# Antibody mutations against a nucleotidyltransferase domain-containing protein

The target is a nucleotidyltransferase domain-containing protein from Actinomycetota.

Target sequence: MSAPPTPAEVVARRLTERAQLLEEAKAFALGLDPGLEVRWVCVFGSVARGDFNAYSDIDVLVVAEGFPQRYQDRLEALGWPTPGRVEPVAWTSMEYRSRLQRQDAIALEALESGVCLVGEPPAGAS

Starting antibody Fv, numbered sequentially along each chain: VH: QVQLQQSGPELVRPGVSVKISCKGSGYTFTDYFMHWVKQSHAESLEWIGVISPKSGLINYNQKFKDKATMTVDISSSTAYLELARLTSEDSAIYYCAREDDEGRAFDYWGQGTLVTVSS VL: DIVMTQTPKFLLVSAGDKVTITCKASQSDVKYLTWYQQKPGQSPKLLIYYISNRYAGVPDRFTGSGYGTDFTFTISTVQAEDLAVYFCQQSNATSRTFGGGTKVEIK

A model of the two together, with the target as the first chain:
Amino acid sequence: MSAPPTPAEVVARRLTERAQLLEEAKAFALGLDPGLEVRWVCVFGSVARGDFNAYSDIDVLVVAEGFPQRYQDRLEALGWPTPGRVEPVAWTSMEYRSRLQRQDAIALEALESGVCLVGEPPAGAS
Amino acid sequence: QVQLQQSGPELVRPGVSVKISCKGSGYTFTDYFMHWVKQSHAESLEWIGVISPKSGLINYNQKFKDKATMTVDISSSTAYLELARLTSEDSAIYYCAREDDEGRAFDYWGQGTLVTVSS
Amino acid sequence: DIVMTQTPKFLLVSAGDKVTITCKASQSDVKYLTWYQQKPGQSPKLLIYYISNRYAGVPDRFTGSGYGTDFTFTISTVQAEDLAVYFCQQSNATSRTFGGGTKVEIK
């Protein structure tokens, strides 16, 4: 039985845990089918913010041009049910831009404070 | 019109199994995940699980993993829920529900199937 | 698993009153929060998804808001046909969890 961790030990453990979760998200992103034509993959939510807990999912926005029209087909193309804790959100570039224009909370959080894994946010078109 | 039509009420004895059907019409059955939900008493909705009719992949709520079996028959656009070894705790209304394309919400629900387990 | 704590359990109101219902999640990652209405003898019906988006045909008096763990559903001017039980639901790719429901009655 070890002594309780110090505050410094707690912070270091939290940073290590966050890095492990980000590596899981990165592995997911790098494993995506090239046929999807992925433009941007970004971690958002509590893992990106650092306020996750032991049960938190890893929220991952995937913006890709090659997604099927039906959302359920997109999830299956991403490997649903995904192993581990990855929770994907699957949008086309047009859908991302439309949601950003409407000030969608996920789109704003991903853009403003997300951790980019692949690519970059699609440029706004008007 | 999207419609989910469930089989009729079941009055059964403890220990037997029951199989509930849910026929989808007015949409492409394989395009949408199908869920099952238990309503015990007026205030208790519990998610049982989800099945993809296209791929056959299933995810159960762990609470129901040994109680419920979900299947589909694509040729008849019908989802099934089988409940095994019924007890009085299984008496409830059971709903099928279709997952919405954008929101991870249930946009259409069946009318419900009342299962009554009586000794 | 995420627990959704819904309050109040019961409201008795007059037509024209504002109704406020709260759901609190046991963890801060709830992004997919949905509100359903279940009228007597009927199946639940979708009102609001993604925290604040009204489903097609849902009147403007129904609104949702929230962030993190605290989510609010409001009926701005309640009408007699709004008598129902209201449920919140969180969802993610693999699971769904419902709140305990709020019965709204109109006097």

All structures and effects on binding here come from computed models of the complex, not from measurements.

## Step 1: heavy F33L

What happens when leucine replaces heavy F33 in CDR-H1?

Predicted affinity decreases sharply. The original ring rests against target Q72, E76 and W80, a surface that the smaller leucine probably covers poorly. The variant cannot be placed reliably, so its contacts are unknown.

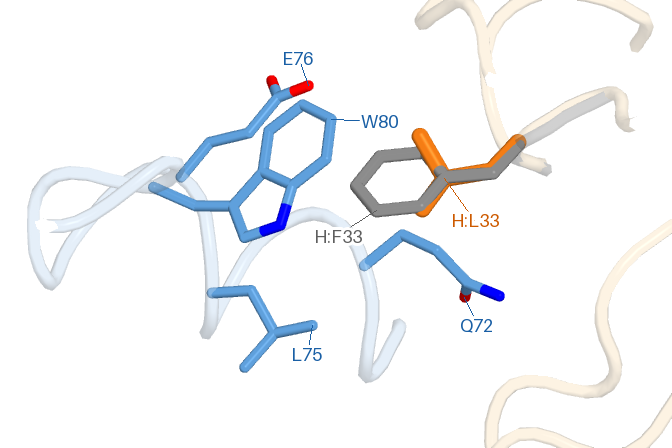
Heavy F33L is laid onto the earlier design's pose, with the old side chain gray, the new one orange and target Q72, L75, E76 and W80 blue. Each close-up shows one of several predicted models, with close polar atoms joined by dashes; a bond that most other predictions lack is treated as absent in the text.

## Step 2: heavy D31N and S55D

How does the starting design respond to losing a charge at heavy 31 and gaining one at heavy 55?

It ranks far lower, and its pose is uncertain. Originally heavy D31 lies against target R70, while heavy S55 in CDR-H2 hydrogen-bonds to target E76. An aspartate might repel that glutamate, but neither mutation is tested alone.

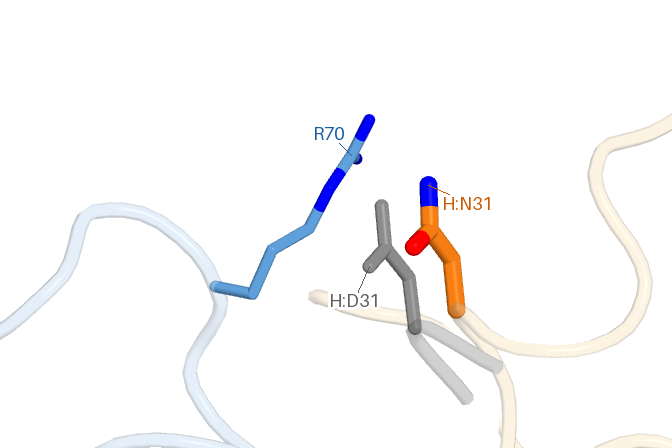
Heavy D31N is shown beside target R70.

## Step 3: light D29Y

What does tyrosine do in place of light D29 in CDR-L1?

Computed binding goes down. The aspartate hydrogen-bonds to target S46 and S56 and forms a salt bridge with R49, although it sits near target D59. A bulky, neutral ring may fit this polar site badly, but no dependable pose confirms it.

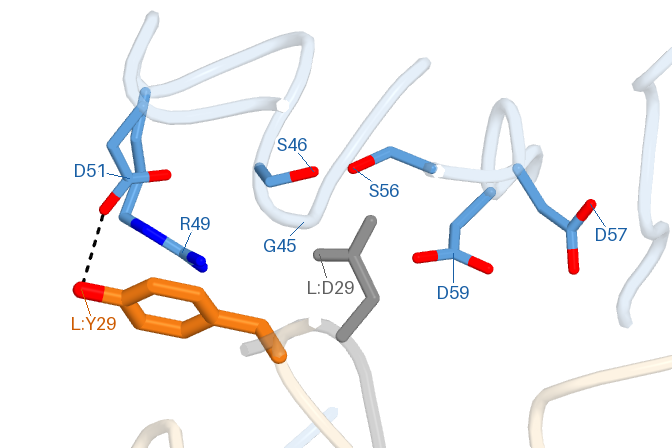
Light D29Y appears among target S46, R49, S56 and D59.

## Step 4: heavy D31E and F33L

What follows when a longer acid at heavy 31 accompanies leucine at heavy 33?

The pair is computed to be strongly unfavorable and yields no trustworthy pose. Glutamate keeps a negative charge available for target R70, but the ring against target W80 is gone. Heavy F33L alone causes a large drop, so the effect of heavy D31E stays unclear.

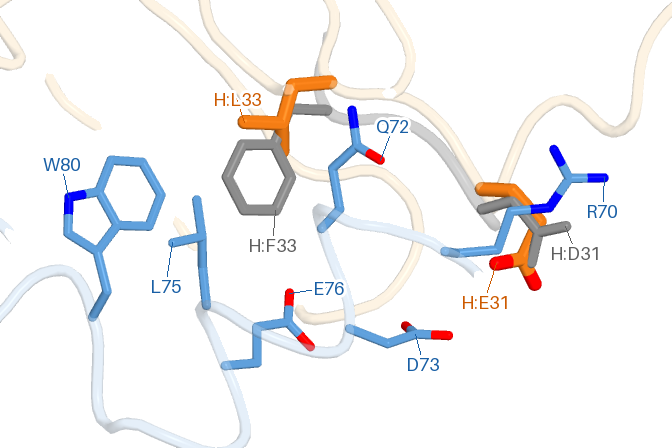
Heavy D31E and F33L are drawn with target R70, Q72, E76 and W80.

## Step 5: light Q27V

How does valine compare with glutamine at light 27 in CDR-L1?

Predicted affinity increases greatly, and this variant replaces the start as the running best. Glutamine only grazes target N53, Y55 and S56, whereas valine settles against Y55 and S56. Its compact, nonpolar side chain plausibly suits the tyrosine ring.

Nearby, light S26 gains a backbone hydrogen bond to target N53 and contact with Y55. The design gains overall even though light N92 and A93 lose hydrogen bonds to target D57 and E87.

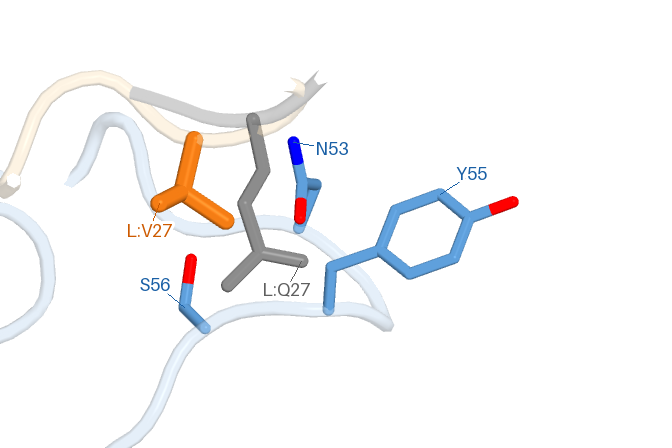
Light Q27V is shown with target N53, Y55 and S56.

## Step 6: heavy D31L and light S28R

What comes of combining leucine at heavy 31 with arginine at light 28?

The modelled interface deteriorates markedly. Leucine keeps the packing and backbone hydrogen bond with target R70 but loses the salt bridge that heavy D31 makes in the running best. Light R28 trades serine's hydrogen bonds to target R49 and D51 for a salt bridge with D51. Either loss could be responsible.

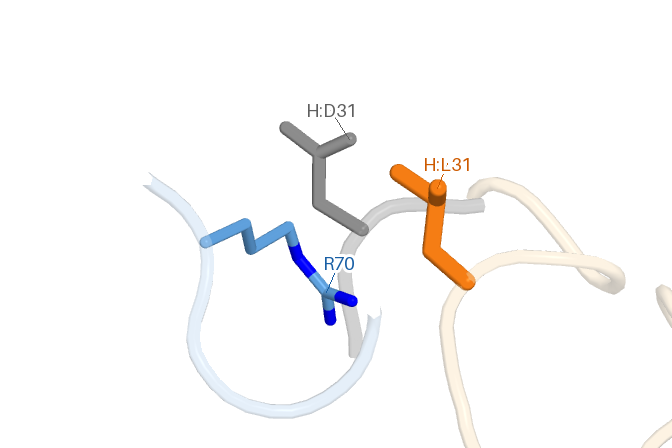
Heavy D31L is drawn next to target R70.

## Step 7: light K31Y

What is the effect of exchanging light K31 in CDR-L1 for tyrosine?

Computed binding goes up, and the mutation is carried forward. Lysine forms a salt bridge with target E109 but brings its positive charge close to R49. Tyrosine hydrogen-bonds to both and lies against target F44, G45, I106 and E109. Broader packing and relief from repulsion are the likely benefits.

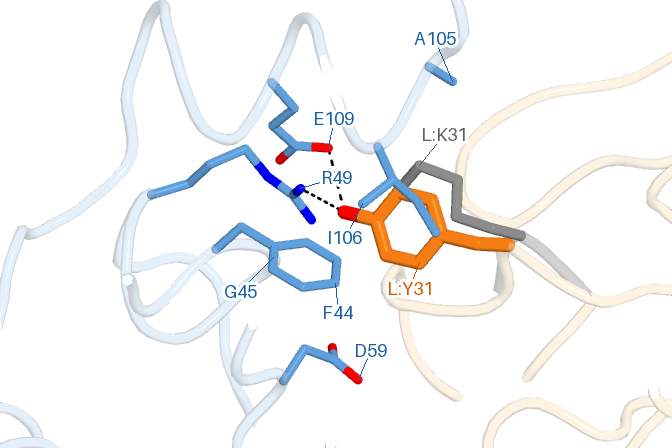
Light K31Y is surrounded by target F44, G45, R49, I106 and E109.

## Step 8: light Y31F

What if that tyrosine loses its hydroxyl?

Predicted affinity is essentially unchanged, so light Y31 stays. Phenylalanine gives up the hydrogen bonds to target R49 and E109, keeps the packing and also touches target A105. This suggests that the ring matters more than the hydroxyl.

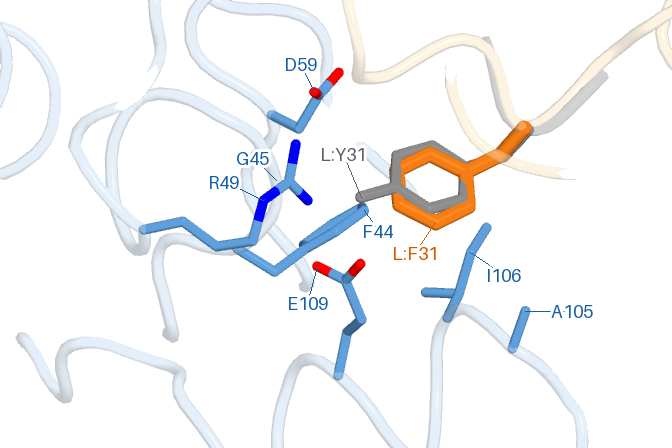
Light Y31F appears with target F44, R49, A105, I106 and E109.

## Step 9: heavy F33W and light A93S

How do tryptophan at heavy 33 and serine at light 93 in CDR-L3 fare together?

The modelled interface improves, and both join the running best. Tryptophan retains contact with target Q72 and W80, reaches L75 and hydrogen-bonds to E76, while its backbone bonds to Q72. The larger ring, with its hydrogen-bond donor, seems suited to this partly polar patch.

Light S93 rests against target E87, which alanine hardly reaches. Because the mutations arrive together, neither can take sole credit.

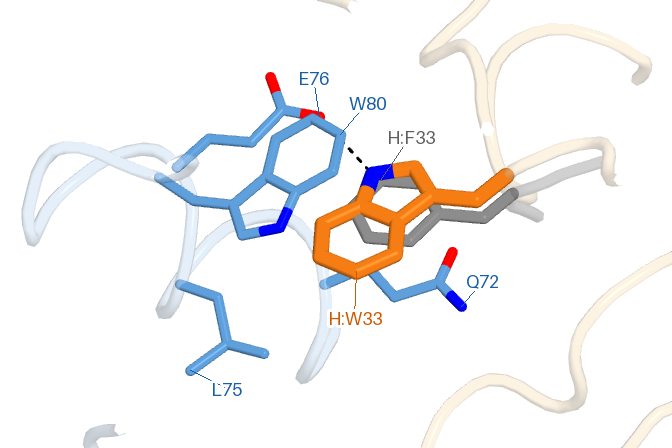
Heavy F33W is shown against target Q72, L75, E76 and W80.

## Step 10: light Y31K

What happens if lysine returns to light 31 in this background?

The design ranks lower. The salt bridge with target E109 returns, and light D29 regains one with target R49. However, lysine again sits near that arginine's like charge and loses the ring's contacts with target F44 and G45, supporting the case for a neutral aromatic residue.

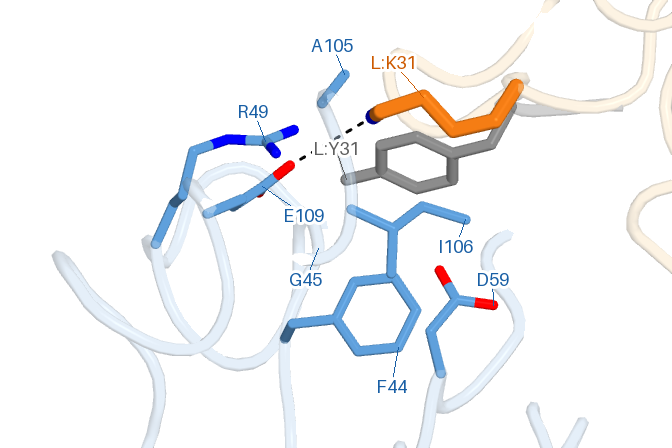
Light Y31K is drawn among target F44, G45, R49 and E109.

## Step 11: heavy I58R

How does arginine at heavy 58 in CDR-H2 affect the complex?

Computed binding holds about level, and the mutation is not kept. Both side chains only brush target P81, so this position probably lies too far out for its chemistry to matter much.

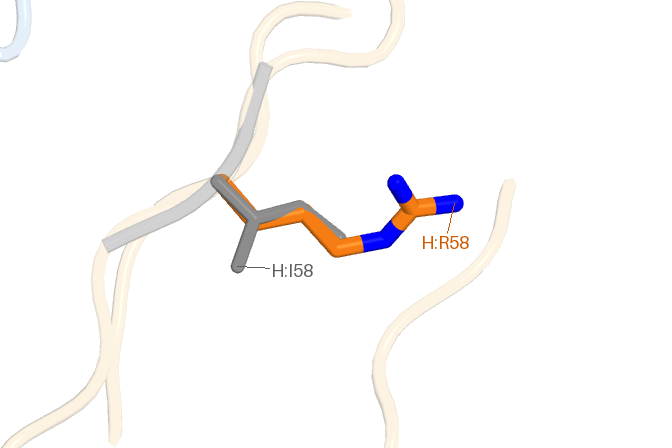
Heavy I58R is shown with no target residue close enough to draw.

## Step 12: heavy W33F and E99D

What results from restoring phenylalanine at heavy 33 while shortening the acid at heavy 99 in CDR-H3?

The pair ranks about the same, leaving the running best in place. Phenylalanine loses contact with target L75 and the hydrogen bonds to Q72 and E76. Heavy D99 hydrogen-bonds to target Q72, replacing a backbone bond, and heavy D101 loses its salt bridge with target R70. The contacts do not explain why these losses cost so little.

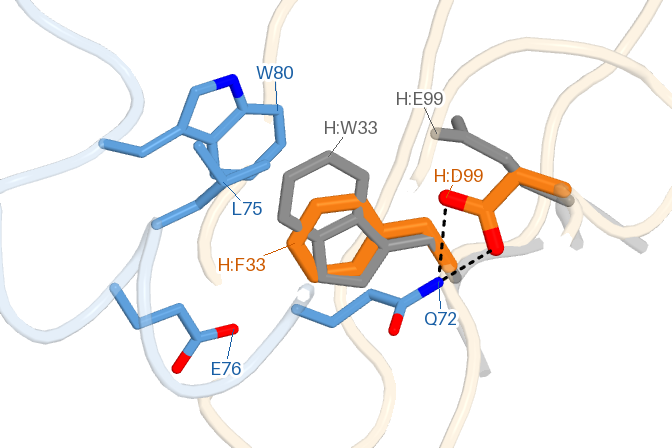
Heavy W33F and E99D appear with target Q72, L75, E76 and W80.

## Step 13: light S93D

What does a negative charge do at light 93?

It is computed to be unfavorable. Aspartate still touches target E87 but sits close to D57, and light T94 loses its hydrogen bonds to target E87. Repulsion from this acidic patch is a likely cause.

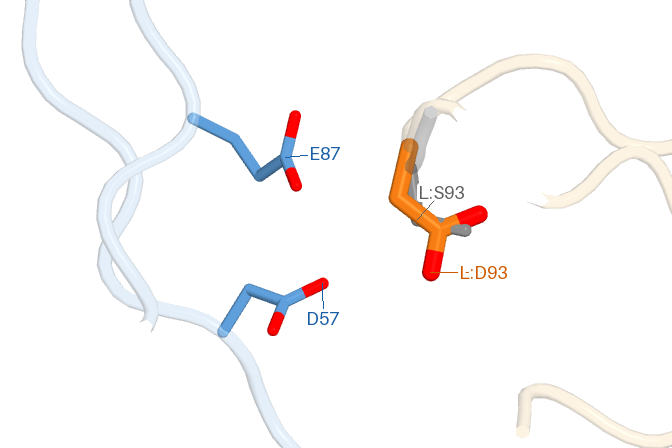
Light S93D is shown near target D57 and E87.

## Step 14: heavy W33K

How does lysine perform in place of heavy W33?

Computed binding goes down steeply. Lysine keeps only the contact with target W80, loses those with Q72, L75 and E76, and forms no salt bridge. A slender, charged chain apparently cannot stand in for a broad ring.

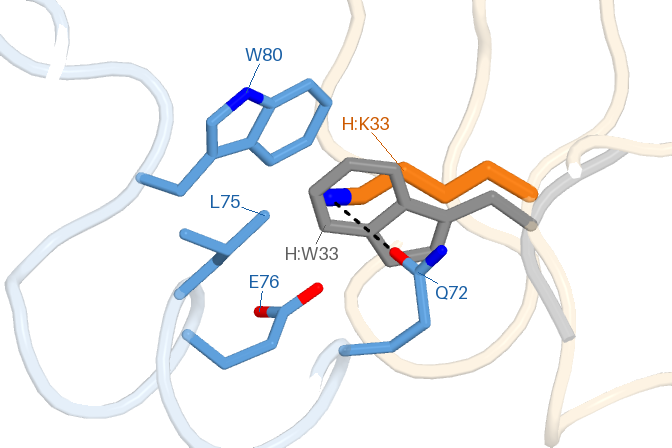
Heavy W33K is drawn with target Q72, L75, E76 and W80.

## Step 15: heavy W33L

How does leucine perform at the same position?

Predicted affinity decreases. Leucine touches only target Q72, and neighboring heavy D31 and Y32 lose interactions with target R70. As in step 1, hydrophobicity without an aromatic surface seems insufficient.

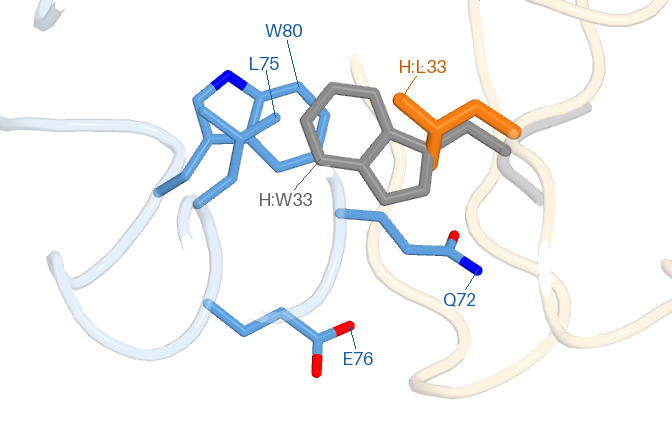
Heavy W33L appears beside target Q72, L75, E76 and W80.

## Step 16: light Y32H

What changes when histidine replaces light Y32 in CDR-L1?

The ranking hardly moves, and tyrosine is retained. The smaller ring has little contact with target I106, while heavy R104 gains a hydrogen bond to target Y71. The lost packing may be minor, or the new bond may offset it.

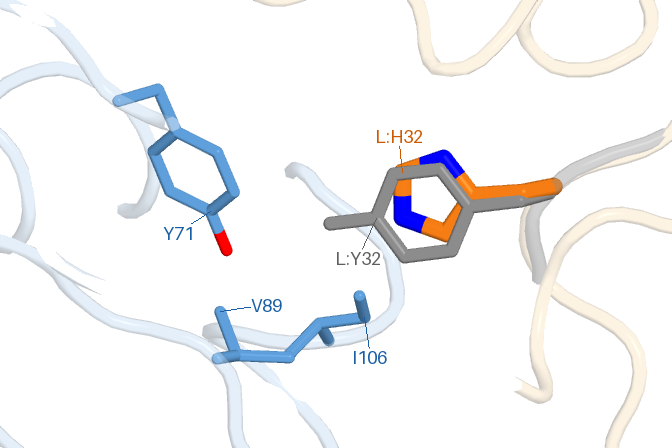
Light Y32H is shown with target Y71, V89 and I106.

## The final design: heavy F33W with light Q27V, K31Y and A93S

The overall best is the design from step 9, which ranks far higher than the start and has a confidently predicted interface.

Final sequence: VH: QVQLQQSGPELVRPGVSVKISCKGSGYTFTDYWMHWVKQSHAESLEWIGVISPKSGLINYNQKFKDKATMTVDISSSTAYLELARLTSEDSAIYYCAREDDEGRAFDYWGQGTLVTVSS VL: DIVMTQTPKFLLVSAGDKVTITCKASVSDVYYLTWYQQKPGQSPKLLIYYISNRYAGVPDRFTGSGYGTDFTFTISTVQAEDLAVYFCQQSNSTSRTFGGGTKVEIK

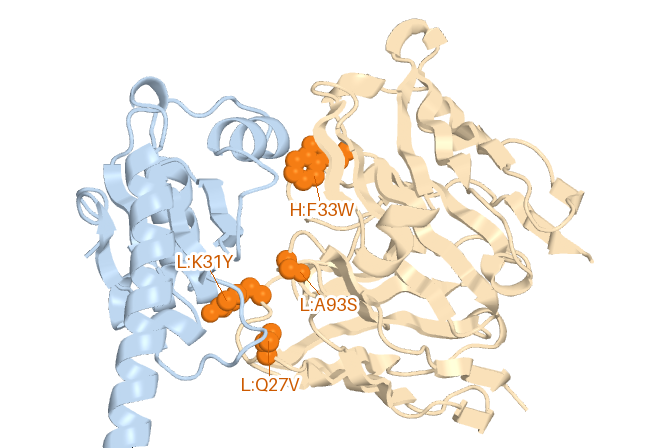
The whole final complex shows the target in pale blue, the binder in pale orange and the mutated side chains as orange spheres.

## What this target wants from a binder

The predictions favor an aromatic residue at heavy 33, against target Q72, E76 and W80, although tryptophan's advantage over phenylalanine is never isolated. They also favor compact, nonpolar valine at light 27, beside target Y55, and tyrosine or phenylalanine at light 31, against target F44 and I106. A small, uncharged residue suits light 93.

Polar contacts surround these positions in the model: heavy S52 and S55 with target E76, heavy K54 with target D73, heavy D31 and D101 with target R70, and light S28 and D29 with target S46, R49 and D51. Most are not tested individually.

The predictions disfavor leucine or lysine at heavy 33, lysine at light 31, tyrosine at light 29 and aspartate at light 93.